The site considered here, on 2-iminobutanoate/2-iminopropanoate deaminase, posed a problem of mixed chemistry. It consisted almost entirely of loops, in which hydrophobic side chains lay among polar groups. A binder, in this case a nanobody, had to cover the greasy surfaces while compensating every polar group that it stripped of water. All structures and binding effects described below came from computation, and none was measured.

Target sequence: MSSLVRKVISTAKAPAAIGPYSQAVQVDRTVYVSGQVGLDPSSGKLVPGGVVEETKQALTNMGEILKAAGCDFTNVVKTTVLLADMNDFTTVNEIYKQYFKSNFPARAAYQVAALPLGSRVEIEAIAVQGPLSIATL

Starting nanobody: EVQLVESGGGLVQPGRSLTLSCAASGFSVSTNVMGWYRQAPGKQRELVAAIGGDNIFYADSVKGRFTISRDNAKNSIYLQMNSLRPEDTALYYCAAGPDILTWKYWGQGTQVTVSS

Co-folded model of the target and the binder:
Amino acid sequence: MSSLVRKVISTAKAPAAIGPYSQAVQVDRTVYVSGQVGLDPSSGKLVPGGVVEETKQALTNMGEILKAAGCDFTNVVKTTVLLADMNDFTTVNEIYKQYFKSNFPARAAYQVAALPLGSRVEIEAIAVQGPLSIATL
Amino acid sequence: EVQLVESGGGLVQPGRSLTLSCAASGFSVSTNVMGWYRQAPGKQRELVAAIGGDNIFYADSVKGRFTISRDNAKNSIYLQMNSLRPEDTALYYCAAGPDILTWKYWGQGTQVTVSS
Repeated sequence: MSSLVRKVISTAKAPAAIGPYSQAVQVDRTVYVSGQVGLDPSSGKLVPGGVVEETKQALTNMGEILKAAGCDFTNVVKTTVLLADMNDFTTVNEIYKQYFKSNFPARAAYQVAALPLGSRVEIEAIAVQGPLSIATL
Repeated sequence: EVQLVESGGGLVQPGRSLTLSCAASGFSVSTNVMGWYRQAPGKQRELVAAIGGDNIFYADSVKGRFTISRDNAKNSIYLQMNSLRPEDTALYYCAAGPDILTWKYWGQGTQVTVSS
């Protein structure tokens, strides 16, 4: 009897998932990473410095979760960038490019009515484990 | 009709202990994420501890000194604060919500003052 294994991914190096959600869930090789905000995992506080520092921290938190799943940013195939204010997108994008350097994920980016804790940015991701070959024609 | 009522605050000397209580009404503490926040004068409110299901969070500044607990029969949560320091001086709030990122209900706060 074959079935897909559902695995909860967890690390103490990212903000604790307290509530009806996980930091990430893996099925087969696909890793679904919960939206990350600019929380410092040790203090539980949003980092000071507004959208710039919150974006860096959100992507740092994502990186730790990816690492716990045996992945890094090169395994990410999809991102969704949620903004408190669309005017911040150019700033967020410049920081984003420091983590996603080539073979960019598919992406949606849009403004929402509110984000948790008054966050300026939230980023979720889908990653695929293991070596990924780049297709050639 | 949701209420969160904190008690147990006071003036204590450094190194001493206090226990804060939060009685909830209008919902069950067992089916919600519950937390303790604190706010010192002129500072941002910060999460101190949270409890939901089998999971607990402590901020690093209090880890090993503070313990959050839940009594489902009394519909209450507690914060045992040991080895208190002057920097623990703050107004302490009980909070409730669906998860650690979403807080819908707040108490009025109870003052803790730690001074020599």

Residues are numbered sequentially along each chain, not by an antibody scheme. Each variant made one change to the baseline, meaning the best design up to that point.

## Leu101→Tyr

The Leu101→Tyr variant was predicted to be a far worse binder than the baseline. Leucine, in the binder's CDR3 loop, had rested against target Pro116, whereas tyrosine could not be placed reliably. Its rigid ring may have been hard to accommodate.

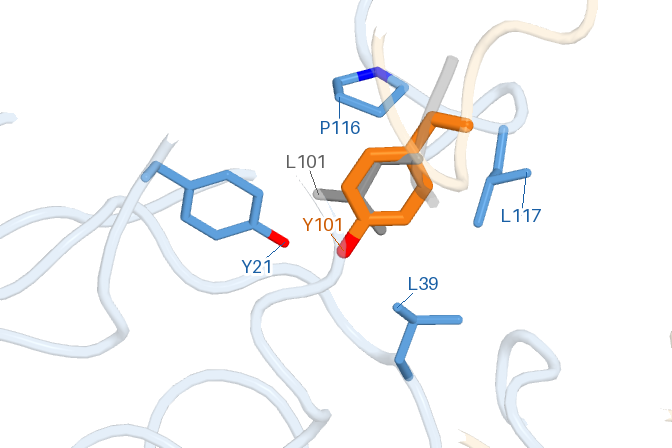
Leu101→Tyr, with the old side chain gray, the new one orange, and target Tyr21, Leu39, Pro116 and Leu117 blue. The close-ups each come from a single predicted structure, whose polar contacts are dashed; a bond that most other predictions lack is treated as absent in the text.

## Phe57→His

With Phe57→His in CDR2, the modelled complex appeared less stable than the baseline. Phenylalanine had spanned target Ala16 and Gly44, while histidine leaned on target Ile18 instead. The smaller, more polar ring probably made a poorer bridge between the two target loops.

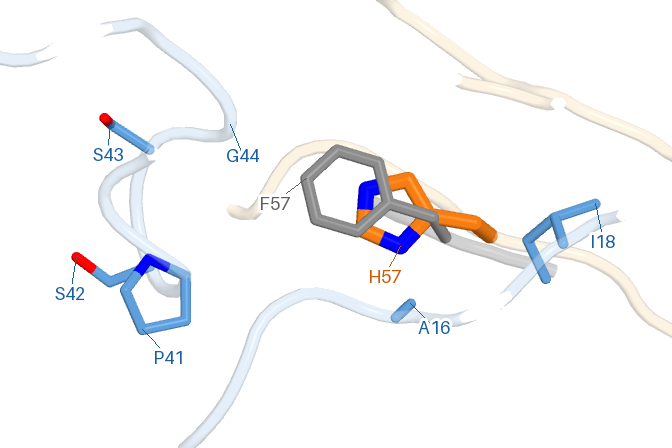
Phe57→His beside target Ala16, Ile18 and Pro41 through Gly44.

## Pro98→Asp

Predicted binding after Pro98→Asp was worse than that of the baseline. This CDR3 proline had only grazed target Gly19 and Pro20, and the aspartate variant had no dependable pose. Because proline restricts the backbone, its value may have lain in shaping the loop.

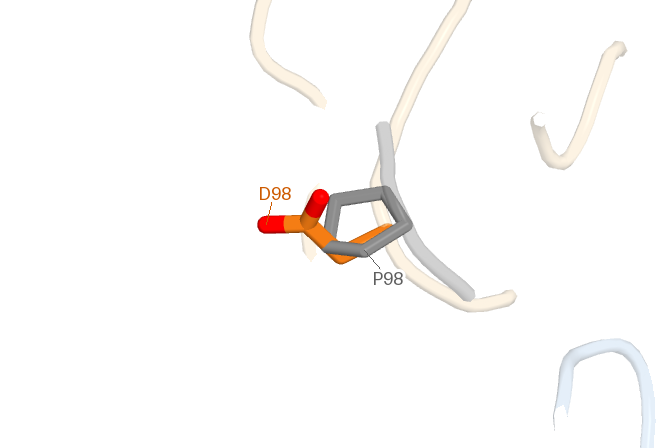
Pro98→Asp, with no target residue close enough to be drawn.

## Leu101→Val

Leu101→Val gave a much poorer predicted binder than the baseline. Leucine's contact with target Pro116 gave way to an uncertain binding geometry. Valine is shorter and branches next to the backbone, so it plausibly lacked the reach, despite being hydrophobic too.

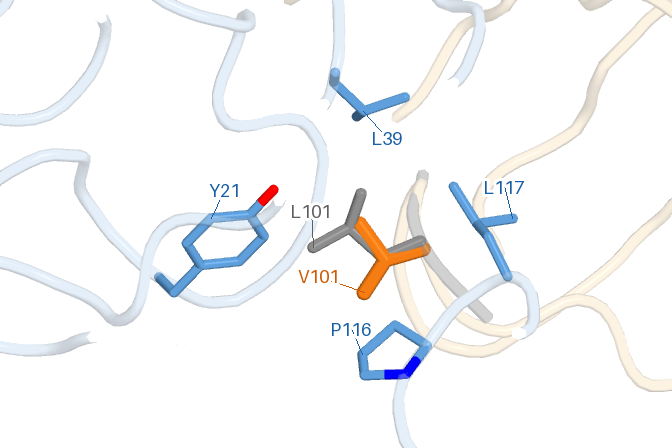
Leu101→Val laid onto the earlier design's pose, with target Tyr21, Leu39, Pro116 and Leu117.

## Trp103→Tyr

Carrying Trp103→Tyr, the computed complex appeared far less stable than the baseline. The tryptophan, in CDR3, had merely brushed target Leu117, and with tyrosine no trustworthy arrangement emerged. So light a contact did not explain so large a loss.

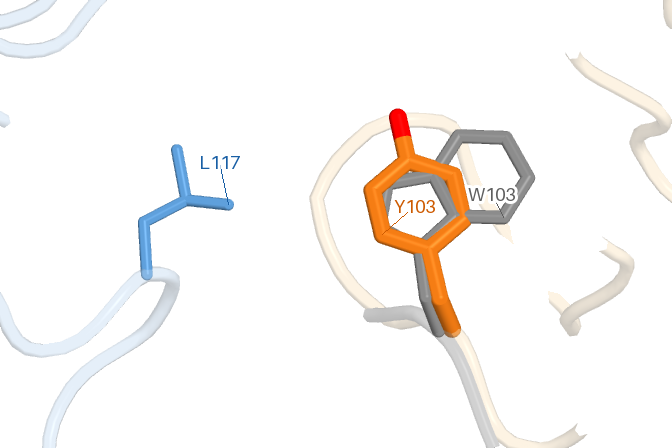
Trp103→Tyr near target Leu117.

## Ile51→Leu

After Ile51→Leu, predicted binding was on par with that of the baseline. Either isomer at this CDR2 position made only glancing contact with target Ile18, so the interface had little to register. The change was not kept, and the starting design remained the baseline.

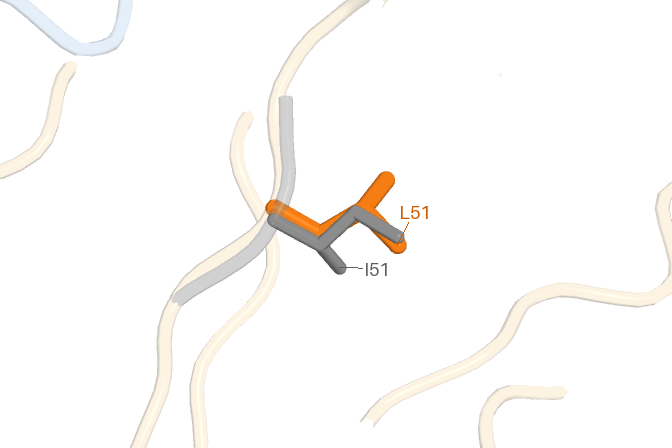
Ile51→Leu, with no target residue near enough to show.

## Leu101→Arg

The Leu101→Arg variant was predicted to be a better binder than the baseline. Arginine preserved leucine's contact with target Pro116, added packing against target Leu39 and Leu117, and formed a salt bridge with target Glu122.

Arginine has two chemical parts, a flexible hydrocarbon stem and a positively charged tip. Here the stem presumably did the hydrophobic work of leucine while the tip reached an acidic partner, a combination that neither tyrosine nor valine offered. The change was carried forward.

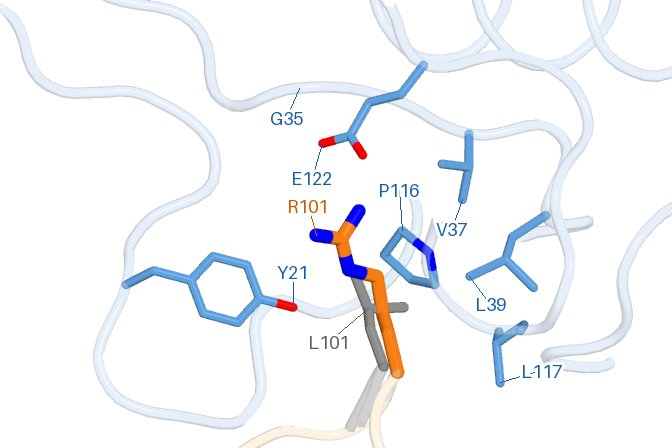
Leu101→Arg among target residues including Leu39, Pro116, Leu117 and Glu122.

## Asn55→Lys

With Asn55→Lys in CDR2, the modelled complex appeared more stable than the baseline. Asparagine had scarcely reached target Ala17 and Ile18. Lysine lay against target Ile18 and formed hydrogen bonds to the backbone of target Ala17 and Tyr21.

Backbone carbonyl oxygens carry partial negative charge, so they can receive an ammonium group without help from an acidic side chain. Lysine's extra length probably brought them within range. The new baseline held both Lys55 and Arg101.

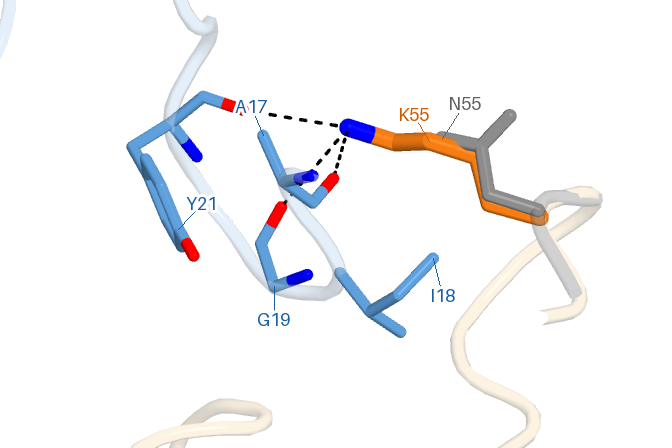
Asn55→Lys beside target Ala17, Ile18, Gly19 and Tyr21.

## Ile100→Arg

Computed binding after Ile100→Arg was far worse than that of the baseline. Both residues, in CDR3, packed against target Ile18 and made a backbone-to-backbone hydrogen bond with it. Elsewhere, however, binder Phe57 lost its contact with target Ala16. Arginine may have disturbed neighbouring packing while bringing an unpaired charge into the interface.

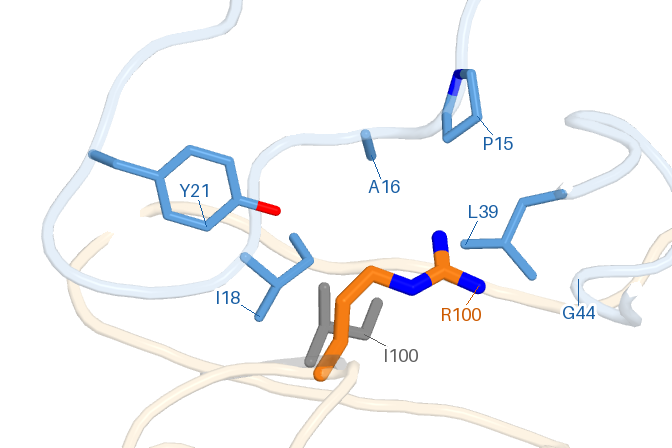
Ile100→Arg with target Pro15, Ala16, Ile18, Tyr21, Leu39 and Gly44.

## Arg101→Trp

The Arg101→Trp variant was expected to bind far more weakly than the baseline. In that baseline, arginine hydrogen-bonded to the backbone of target Gly35, lay against target Pro116 and Leu117, and paired with target Glu122.

Tryptophan instead contacted target Pro15, Ala16, Leu39 and Gly44 and hydrogen-bonded to the backbone of Ala16, a residue that binder Ile100 now touched as well. These new contacts apparently could not replace the salt bridge and the packing around it.

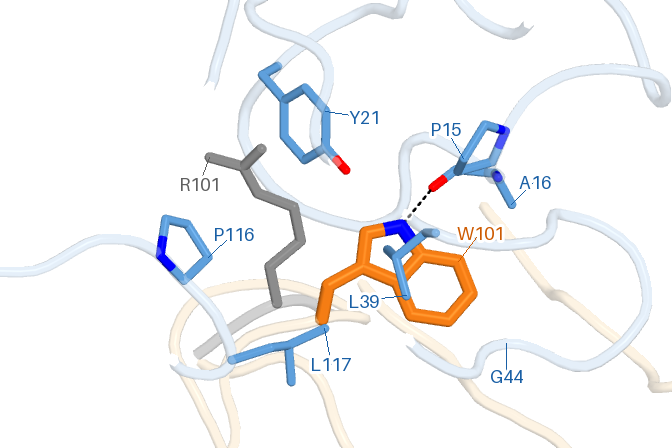
Arg101→Trp among target residues including Pro15, Ala16, Leu39, Gly44 and Pro116.

## Asp99→Gly

Carrying Asp99→Gly, the predicted complex appeared much less stable than the baseline. Aspartate, in CDR3, had sat against target Tyr21, and the glycine variant could not be positioned with confidence. Glycine removes the side chain and frees the backbone, and either effect could have been costly.

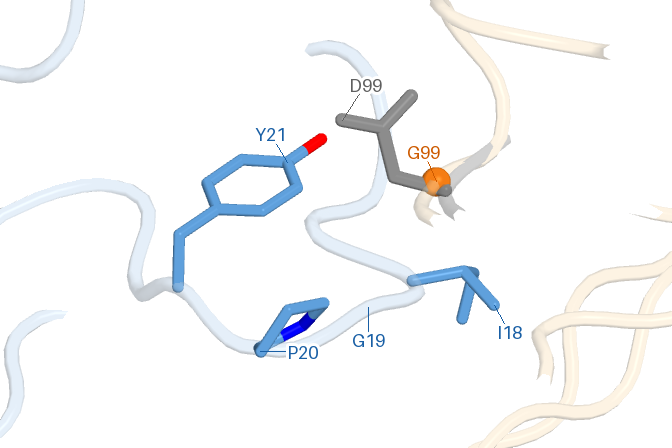
Asp99→Gly beside target Ile18, Gly19, Pro20 and Tyr21.

## Arg101→His

Modelled binding after Arg101→His was worse than that of the baseline. Histidine packed against target Leu39 and Leu117, but arginine's interactions with target Gly35, Pro116 and Glu122 were gone. Histidine is shorter and mostly uncharged at neutral pH, which likely made it an incomplete substitute.

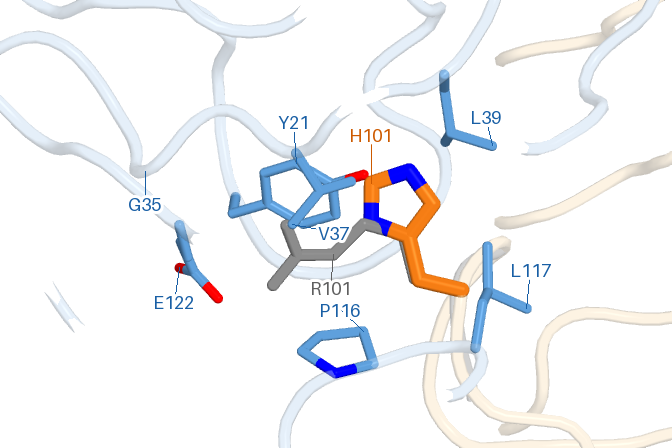
Arg101→His with target residues including Gly35, Leu39, Pro116, Leu117 and Glu122.

## Lys55→Trp

Lys55→Trp produced a far worse predicted binder than the baseline. Lysine had bonded to the backbone of target Ala17 and Tyr21 and covered target Ile18, whereas tryptophan left the pose unresolved. A bulky ring with a single donor probably could not imitate a slender chain ending in an ammonium group.

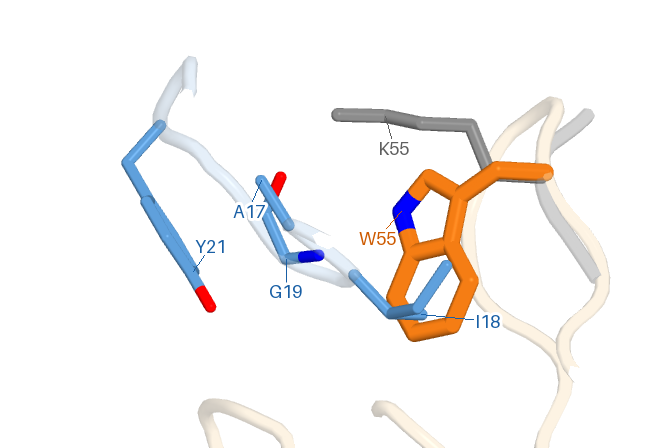
Lys55→Trp laid onto the earlier design's pose, with target Ala17, Ile18, Gly19 and Tyr21.

## Asp99→Val

With Asp99→Val, the computed complex appeared far less stable than the baseline. No reliable geometry replaced aspartate's packing against target Tyr21. Since valine and glycine both fared badly, merely having a side chain seemed insufficient. Aspartate's shape or polarity may have mattered, although the contacts did not show how.

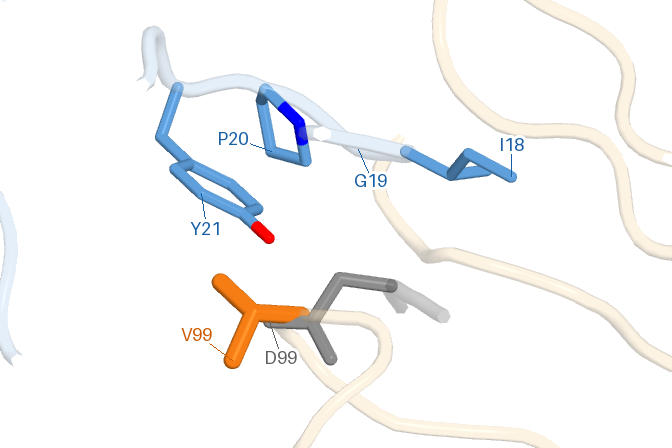
Asp99→Val near target Ile18, Gly19, Pro20 and Tyr21.

## Val33→Leu

Predicted binding after Val33→Leu fell far below that of the baseline. Both side chains, in CDR1, rested on target Ile18, so the contacts left the loss unexplained. One possibility was that the space fitted valine too closely to admit another carbon.

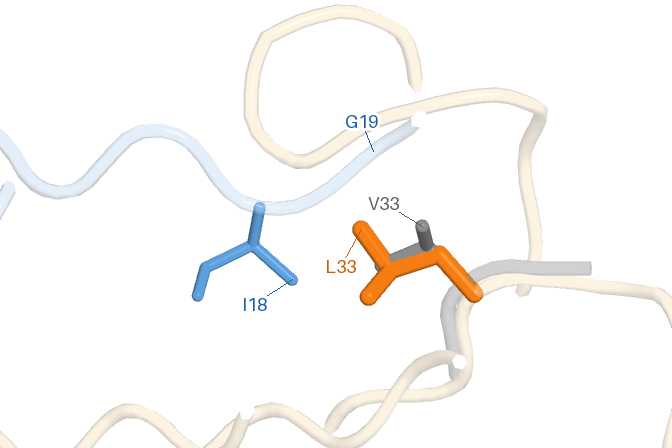
Val33→Leu beside target Ile18 and Gly19.

## Gly52→Pro

The Gly52→Pro variant was computed to be a much worse binder than the baseline. This CDR2 glycine had been in faint contact with target Ile18, and the proline variant had no convincing placement. Proline adds bulk, constrains the backbone and removes an amide hydrogen, any of which could have distorted the loop.

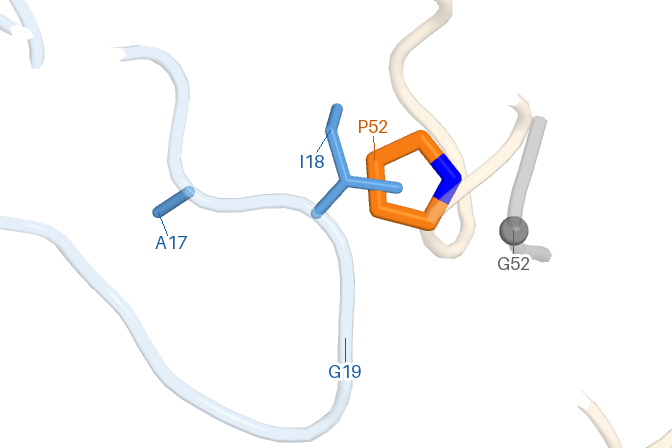
Gly52→Pro laid onto the earlier design's pose, with target Ala17, Ile18 and Gly19.

## Trp103→Val

Carrying Trp103→Val, the modelled complex appeared less stable than the baseline. Tryptophan's light touch on target Leu117 disappeared, and valine made no consistent target contact. Together with the tyrosine variant, this suggested that tryptophan supported the conformation of CDR3, though it did not explain why valine cost less.

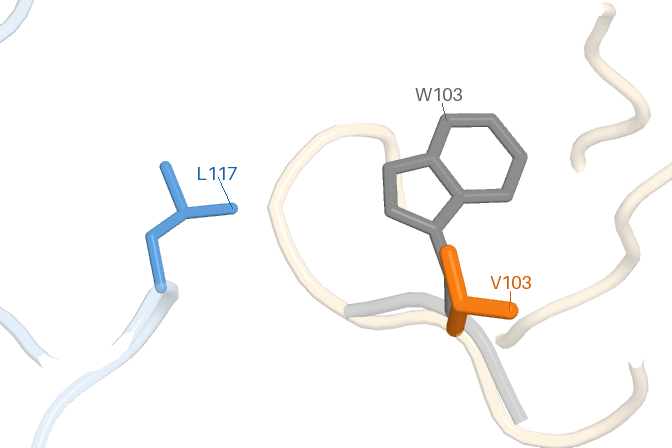
Trp103→Val near target Leu117.

## Ala59→Pro

After Ala59→Pro in CDR2, predicted binding was better than that of the baseline. Alanine had only skimmed target Ser42 and Ser43. Proline settled against Ser43, and binder Phe57 regained the contact with target Gly44 that it had made in the starting design. The ring may have filled a small gap while steadying the nearby backbone. The change was kept.

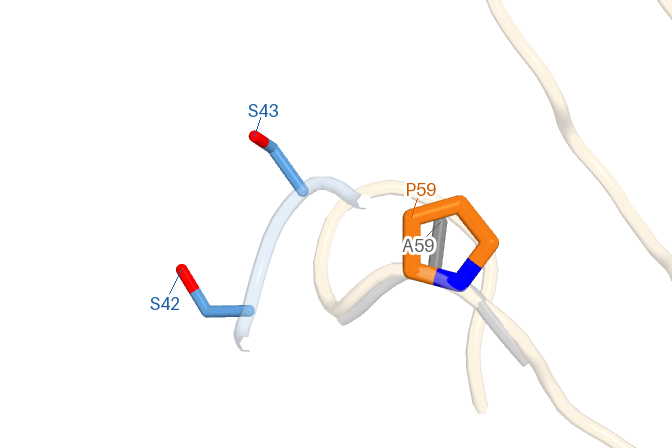
Ala59→Pro beside target Ser42 and Ser43.

## The resulting design

The best design combined Asn55→Lys, Ala59→Pro and Leu101→Arg. It was predicted to bind far better than the starting nanobody, and its interface was modelled with confidence.

Final sequence: EVQLVESGGGLVQPGRSLTLSCAASGFSVSTNVMGWYRQAPGKQRELVAAIGGDKIFYPDSVKGRFTISRDNAKNSIYLQMNSLRPEDTALYYCAAGPDIRTWKYWGQGTQVTVSS

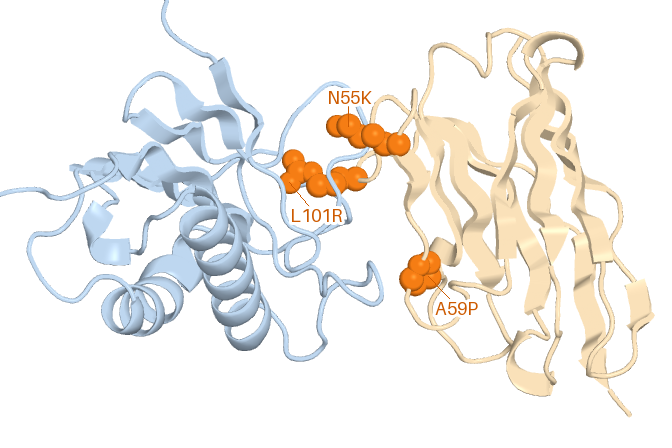
The whole final complex, with the target pale blue, the binder pale orange, and side chains that differ from the start as orange spheres.

## What the target asked of a binder

The predictions favored long, positively charged side chains where both stem and tip found partners. Binder Arg101 packed against target Pro116 and Leu117 while reaching target Glu122 and Gly35. Binder Lys55 lay on target Ile18 while bonding to the nearby target backbone.

Close-fitting hydrophobic residues were favored around them: binder Val33 and Ile100 against target Ile18, binder Phe57 across target Ala16, Ile18 and Gly44, and binder Pro59 on target Ser43. Aspartate was preferred at binder position 99, against target Tyr21. The binder's framework also took part, with Glu46 forming a salt bridge to target Lys45 and Asp60 a backbone hydrogen bond to target Ser42, although neither was varied.

The predictions argued against aromatic rings or valine at binder position 101, tryptophan at 55, histidine at 57, arginine at 100 and leucine at 33. They also favored retaining binder Gly52, Pro98 and Trp103, which hardly met the target but tolerated none of the replacements tried.